Designing a minibinder for the putative HTH-type transcriptional regulator YybR

Target, archaeal YybR (possibly a single domain): MHSKKFTQKSHQNQVEEPIRDIICPMSDTICTISKSWTLLILWHLKVGKKRFNKIIEELGNISPKTLTKRLRELEDHGLVDRKRFNEIPPRVEYSLNQKGVELIKCFKYLDIWHSKWNYEK

Starting binder: QEPPLSGYALLAMMLMRNAAEESGLSEEETIDLAYRHYRVFLAADPDNESPELTRDEFARAYRRLFGQ

Computed backbone of the complex, before any changes:
Amino acid sequence: MHSKKFTQKSHQNQVEEPIRDIICPMSDTICTISKSWTLLILWHLKVGKKRFNKIIEELGNISPKTLTKRLRELEDHGLVDRKRFNEIPPRVEYSLNQKGVELIKCFKYLDIWHSKWNYEK
Amino acid sequence: QEPPLSGYALLAMMLMRNAAEESGLSEEETIDLAYRHYRVFLAADPDNESPELTRDEFARAYRRLFGQ
């Protein structure tokens, strides 16, 4: 009875589906957050919104060119919002949006998991 | 006895090592910045229950993991 229902010709056909299509949605996120400074930026923005020069100060040794590039990438991937205020000179603030906050929460689970399996003695 | 290495400490160490490759930082400078980032990670997680490592404990753990 089950063997006839499990004559799954589709299983053999679906084996041809490229694994790359299954992995692809996460690979873009992984590549983005794996770049130098990127997760550090996200974590500092988790604490609160900041201006560009404050981020430079807090990170310690990132060049302005690198920070500009990373913030643009984070904005393009929908993890960071950039808000420009009408002031003289203009004030620009960066903040973590909801997608970014949720991404950082994943690392809390990794910390909990790590503590469970490696701290317990 | 050495305190256990928290996931946040390991994360800060690995992330700062990656950044340090681009910046030419010394090991000591890398450890100092990684420790600063570690404390930011702890501050960003109000539910953290792991004890905070001292700078010296953090530095010893770093050198054990990534030193020669």

Every structure and binding change here is a computer prediction, not a laboratory measurement.

With p.Pro4Val in the binder, is binding tightened or loosened? Loosened, by the look of the prediction. Pro4 sits in the opening loop, resting against the target's Tyr119. Proline's ring may help shape that loop in this sequence, but the mutant cannot be placed reliably on the target, so the cause is uncertain.

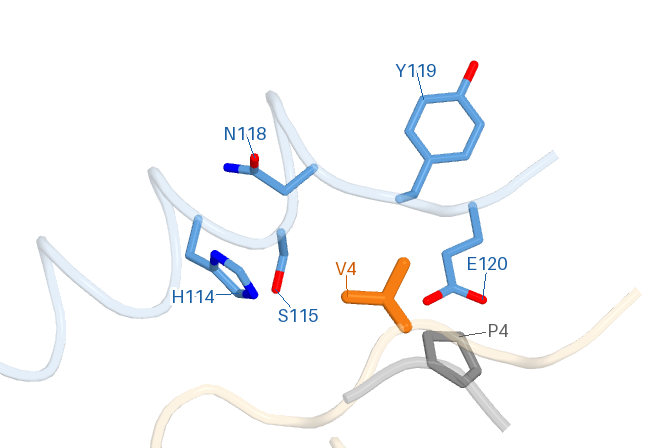
The p.Pro4Val swap near the target's His114 and Tyr119, with the old side chain gray, the new one orange and target residues blue. These views use one predicted model apiece and draw its polar contacts as dashes; the text follows the consensus of the predictions, so the two can differ.

Is p.Leu11Pro + p.His37Tyr + p.Val40Phe + p.Phe41Tyr a good or bad idea for binding? Bad; predicted binding drops. In the parent sequence, Leu11 in helix 1 lies against the target's Trp43 and Phe107, while the other three, in helix 2, cover target residues Leu40, Trp43, His44 and Leu59. Proline could disrupt the helix and larger rings could crowd the interface, but no trustworthy complex emerges to show either.

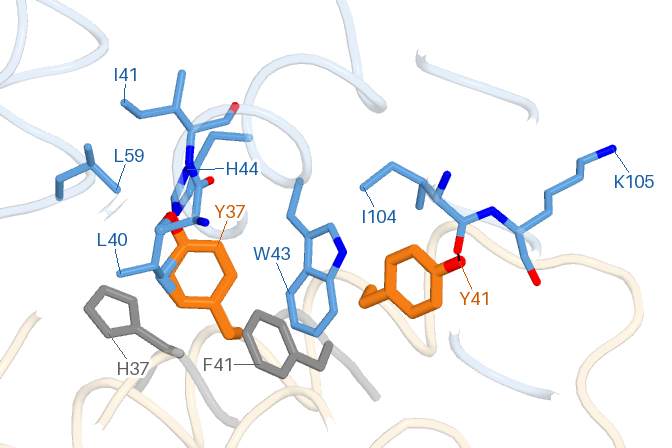
The p.His37Tyr and p.Phe41Tyr swaps with the target's Leu40, Trp43, His44 and Leu59.

Is binding lost with p.Ser23Ala + p.Leu25Met + p.His37Tyr + p.Asp47Asn? Yes, predicted binding declines. Ser23 and Asp47 have only marginal contacts in the parent, Leu25 leans on the target's Asn61, and His37 hydrogen-bonds to the target's His44. The mutant's position is again uncertain. It shares Tyr37 with the previous mutant, which raises suspicion without isolating a cause.

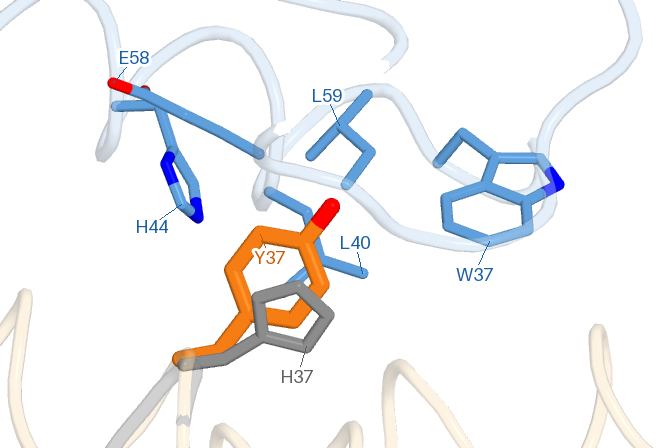
The p.His37Tyr swap, overlaid on the parent's pose, with the target's Leu40, His44 and Leu59.

Does binding get worse or better with p.Arg17Lys + p.Ser23Asp? Worse, the prediction suggests. Both lie in helix 1, where Arg17 has no lasting target contact and Ser23 just brushes the target's Trp37 and Asn61. These sparse contacts do not explain the decline, and the mutant has no dependable pose to inspect.

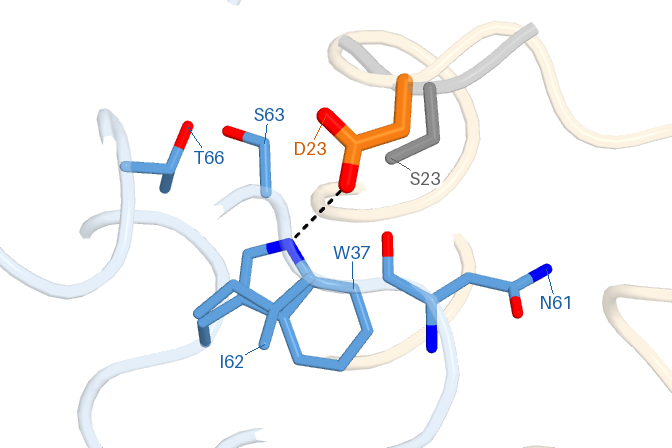
The p.Ser23Asp swap near the target's Trp37 and Asn61.

Should we worry about what p.Ala19Leu + p.Ser50Ala does to binding? Yes, it is predicted to worsen. Ala19 in helix 1 fits against the target's Trp37, while the loop residue Ser50 makes no consistent contact. Leucine may be too bulky beside that ring, though the paired swaps and an unresolved binding pose leave this a guess. The starting binder remains the parent sequence.

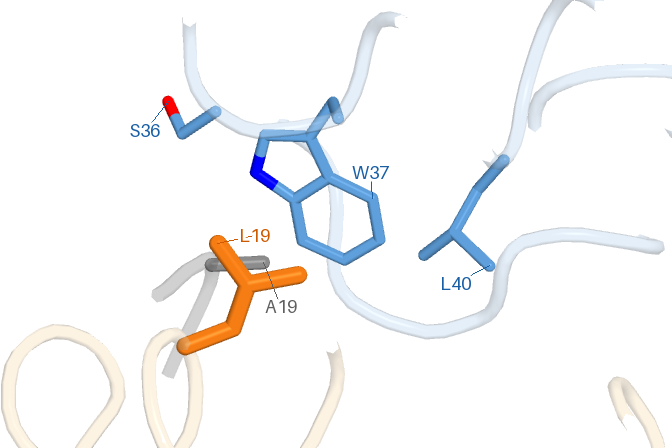
The p.Ala19Leu swap with the target's Ser36, Trp37 and Leu40.

Might the p.Asn18Asp + p.Leu25Ile mutant be expected to bind more poorly? No; it should bind better. Asp18 in helix 1 only grazes the target's Ser36, which Asn18 pressed against. Ile25 keeps the loop's contact with the target's Asn61, and the binder's Ser23 gains a hydrogen bond to that residue's backbone. This end of the binder may settle more favorably, though neither swap can claim the credit alone. Both enter the parent sequence.

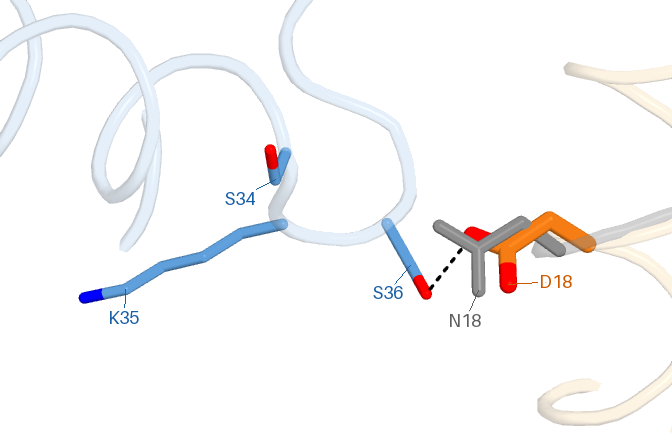
The p.Asn18Asp swap near the target's Ser34, Lys35 and Ser36.

With p.Met16Gln, is binding tightened or loosened? Tightened, according to the model. Met16 in helix 1 lies against the target's Trp37, whereas glutamine's amide hydrogen-bonds to the target's Asn61. The binder's Ser23 also shifts its bond from the backbone of Asn61 to the side chain. Polar partners seem to suit this asparagine, enough to outweigh the binder's lost contacts from Leu33 to the target's Gly60 and from His37 to the target's Leu59 backbone. Gln16 is kept.

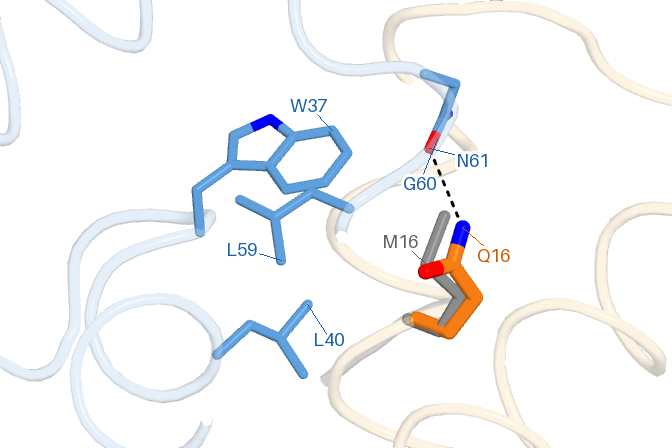
The p.Met16Gln swap with the target's Trp37, Gly60 and Asn61.

Is p.Leu11Ala + p.Ala20Val + p.Phe41Leu + p.Asp45Glu a good or bad idea? Bad; computed affinity falls. Ala11 and Leu41 still reach the target's Trp43, but position 41 loses the target's Leu40, and position 20 stays marginal. The longer Glu45 forms a salt bridge with the target's Lys46 in place of the one Asp45 makes with Lys108. Less hydrophobic bulk at position 11 or the redirected charge could be responsible. None of these swaps is kept.

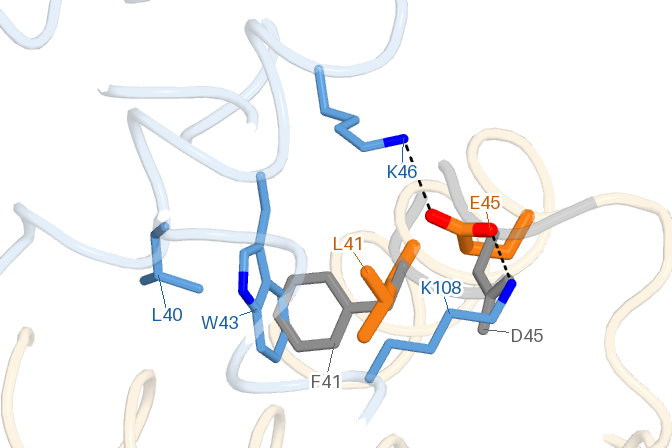
The p.Asp45Glu and p.Phe41Leu swaps with the target's Leu40, Trp43, Lys46 and Lys108.

Is binding lost with p.Leu5Ala + p.Arg36Asp? Yes, it declines in the model. The loop's backbone hydrogen bond from position 5 to the target's His114 disappears, as does the contact of the binder's Pro4 with the target's Tyr119. In helix 2, Arg36 hydrogen-bonds to the backbone of the target's Glu57 and Glu58. Aspartate makes no steady contact, plausibly because it is short, cannot donate those bonds and carries the same charge as the glutamates. The parent sequence stands.

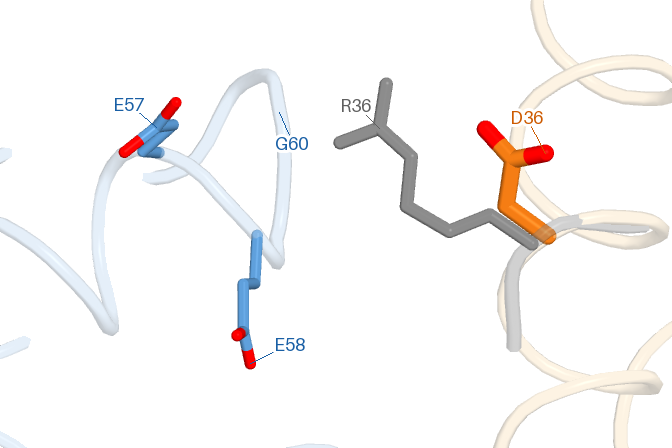
The p.Arg36Asp swap with the target's Glu57, Glu58 and Gly60.

Does binding get worse or better with p.Leu5Glu + p.Phe41Ile? Better, the prediction suggests. Glu5 merely skims the target's His114, and Ile41 keeps the target's Trp43 while giving up Leu40. Helix 1 gains packing, with Tyr8 on the target's Lys108, Leu11 on its Phe107 and Leu15 on its Trp43. A smaller residue at position 41 may let that helix settle closer, although the swaps are not tested apart. Both are carried forward. Position 5 loses its backbone bond here too, so Asp36 becomes the likelier problem in the previous mutant.

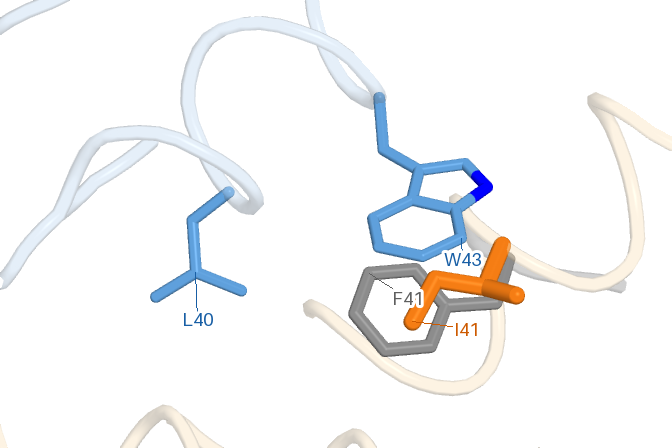
The p.Phe41Ile swap with the target's Leu40 and Trp43.

Should we worry about what p.Pro4Val + p.Glu5Lys + p.Asn48Ser + p.Leu53Glu does to binding? No, it is predicted to enhance it. Pro4 has no steady contact in this parent, but Val4 makes a backbone hydrogen bond to the target's His114, and Lys5 lies against the target's Tyr119. Ser48 stays marginal and Glu53 makes no lasting contact. The binder's Ser50 gains a hydrogen bond to the target's Asp111, while its Val40 leaves the target's Val47. Since Val4 alone fared worse in the starting binder, its effect apparently depends on the surrounding sequence. All four swaps join the parent sequence.

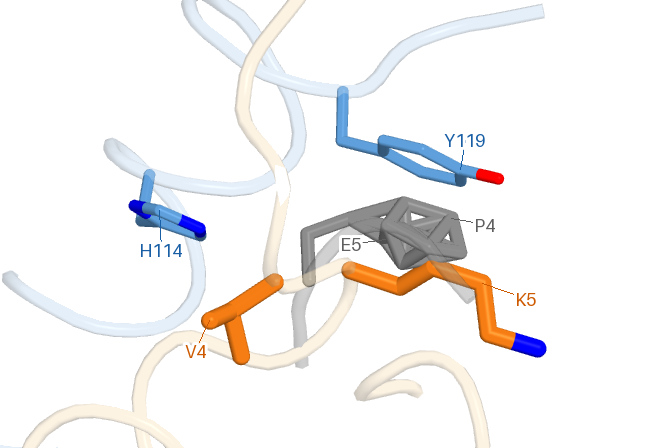
The p.Glu5Lys and p.Pro4Val swaps with the target's His114 and Tyr119.

Might the p.Glu2Pro + p.Tyr8Arg mutant be expected to bind more poorly? Yes, much poorer binding is expected. Pro2 gives up the loop's packing against the target's His114 and Asn118. Arg8, at the start of helix 1, adds a salt bridge to the target's Asp111 but loses tyrosine's contact with the target's Lys108. Hydrogen bonds from the binder's Glu22 to the target's Trp37 and from Ser50 to Asp111 also go. The new charge pair does not appear to repay these losses.

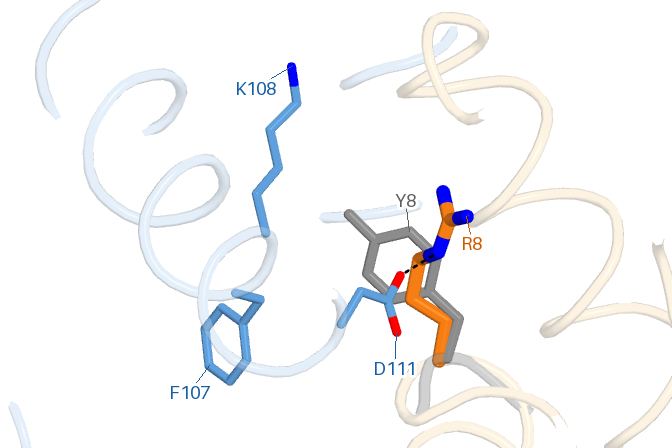
The p.Tyr8Arg swap with the target's Phe107, Lys108 and Asp111.

With p.Ser6Thr + p.Pro51His, is binding tightened or loosened? Greatly loosened, by the look of the prediction. Thr6, like serine, only brushes the target's Asp111 and His114, and His51 loses a faint touch on the target's Ser115. The contacts do not account for so large a drop. Both residues sit in loops, whose shapes may matter.

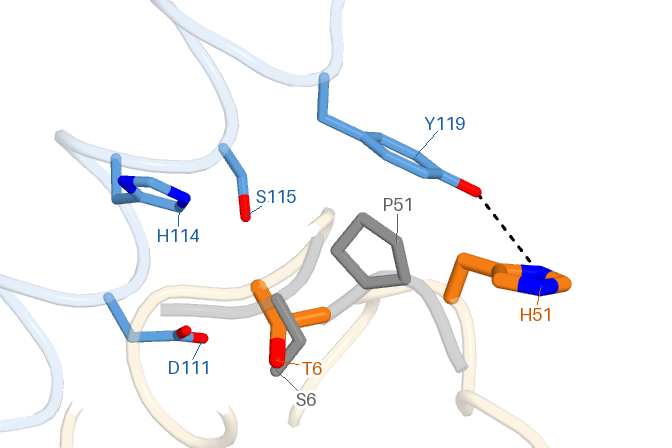
The p.Ser6Thr and p.Pro51His swaps near the target's Asp111, His114 and Ser115.

Is p.His37Tyr on its own a good or bad idea? Bad; predicted binding drops sharply. Tyrosine still packs against the target's Leu40 and Leu59 and adds a hydrogen bond to the Leu59 backbone, but it only rests against the target's His44, to which histidine hydrogen-bonds. Nearby, the binder's Leu33 loses the target's Asn61, and Arg36 loses its bond to the target's Glu57. The site seems to suit histidine's smaller, polar ring, consistent with both earlier Tyr37 mutants.

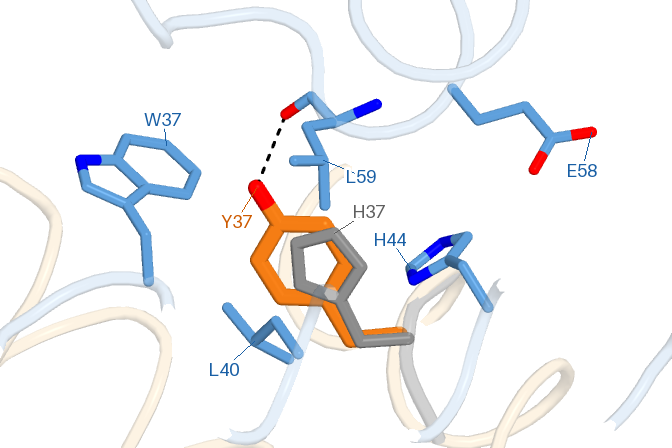
The p.His37Tyr swap with the target's Leu40, His44 and Leu59.

Is binding lost with p.Tyr8Lys + p.Arg36Ile? Yes, predicted binding declines steeply. Like arginine, Lys8 forms a salt bridge with the target's Asp111 but abandons its Lys108, and Ile36 cannot replace the bonds to the backbone of the target's Glu57 and Glu58. The binder's Glu22 also loses its bond to the target's Ser36, and Asp45 no longer packs on Lys108. Tyr8 and Arg36 both look valuable, though neither is ever swapped alone.

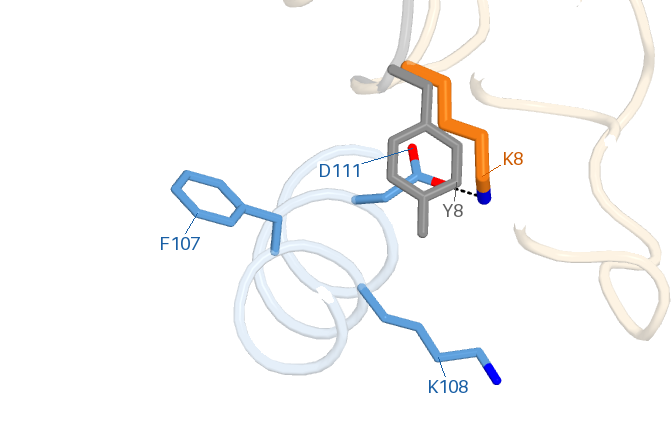
The p.Tyr8Lys swap with the target's Phe107, Lys108 and Asp111.

Does binding get worse or better with p.Asp47Trp + p.Ser48Gly? Worse, the model suggests. Trp47 lies against the target's Lys108, which aspartate hardly reaches, and the binder's Tyr8 gains contacts with the target's Phe107 and the Lys108 backbone. Gly48 loses only slight contacts. These changes do not explain the decline; a more flexible loop, or less negative charge near the lysine, might.

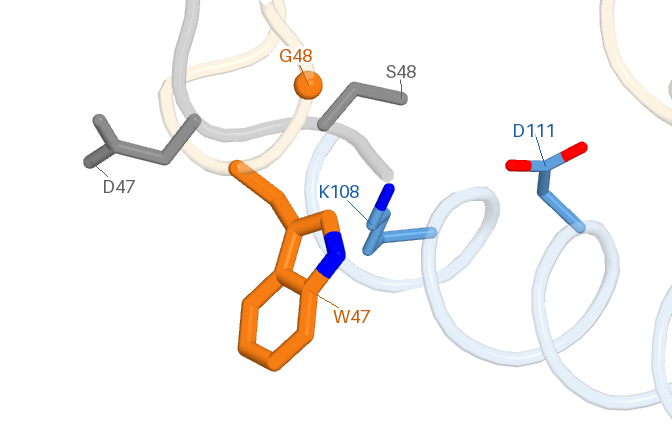
The p.Asp47Trp and p.Ser48Gly swaps with the target's Lys108 and Asp111.

Should we worry about what p.Ala19Phe does to binding? Yes, it is predicted to worsen. Alanine's packing on the target's Trp37 gives way to a hydrogen bond between the backbones, and the binder's Ala20 now meets that tryptophan. The binder's Glu22, however, loses its hydrogen bonds to the target's Ser36 and Trp37. As suspected with leucine, a large side chain here seems to disturb a close fit.

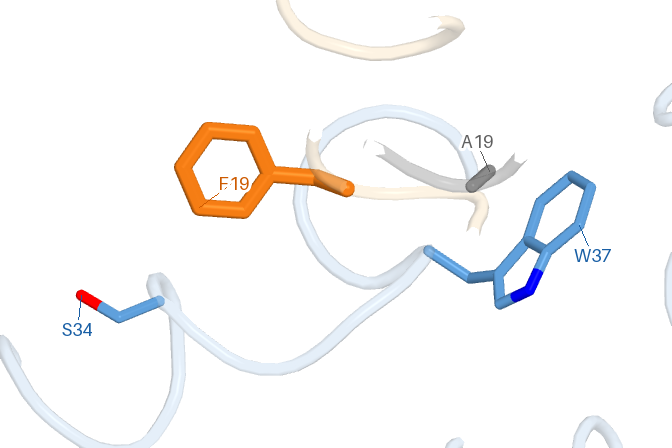
The p.Ala19Phe swap with the target's Ser34 and Trp37.

Might the p.Leu11Tyr + p.Ile25Val mutant be expected to bind more poorly? Yes, poorer binding is expected. Tyr11 keeps leucine's packing on the target's Trp43 and Phe107 and adds a hydrogen bond to Trp43, which the binder's Tyr8 and Ala44 now also touch. Val25 stays on the target's Asn61, but the binder's Leu33 loses it. The contacts offer no clear explanation, though a bulky, polar ring may fit this hydrophobic patch less well.

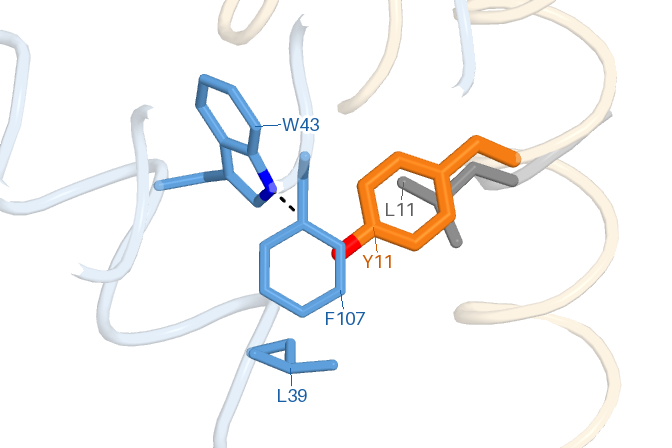
The p.Leu11Tyr swap with the target's Leu39, Trp43 and Phe107.

The best design overall is the last parent sequence, which has a confidently modelled interface and is predicted to bind far better than the start. It carries p.Pro4Val + p.Leu5Lys + p.Met16Gln + p.Asn18Asp + p.Leu25Ile + p.Phe41Ile + p.Asn48Ser + p.Leu53Glu.

Final binder: QEPVKSGYALLAMMLQRDAAEESGISEEETIDLAYRHYRVILAADPDSESPEETRDEFARAYRRLFGQ

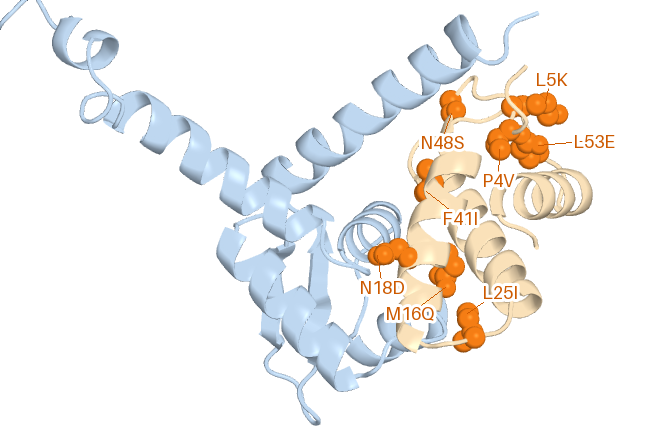
The final complex, with the target pale blue, the binder pale orange and side chains that differ from the start as orange spheres.

What does this target want from a binder? The predictions favor aliphatic side chains of moderate size, the binder's Leu11, Leu15, Val40 and Ile41, over the target's Leu39, Leu40, Trp43 and Phe107, with a small Ala19 against its Trp37.

Around that core, they favor well-placed polar groups. The binder's His37 bonds to the target's His44, Arg36 to the backbone of its Glu57 and Glu58, Glu22 to its Ser36 and Trp37, and Ser23 to its Asn61. Glutamine is preferred to methionine at binder position 16, although its bond to Asn61 is not among the final design's main contacts. At the other end, the binder's Tyr8 spans the target's Lys108 and Asp111, Asp45 pairs with Lys108, and Ser50 bonds to Asp111. The opening loop holds the target's His114 and Tyr119 through Glu2, Val4 and Lys5.

The clearest things to avoid in the binder are tyrosine at 37 and phenylalanine at 19, each unfavorable alone. Combined swaps also caution against a positive charge at 8, replacing Leu11 or Arg36, and altering Glu2, Ser6 or Pro51. An added salt bridge or hydrogen bond does not by itself improve predicted binding, so check what its neighbors lose.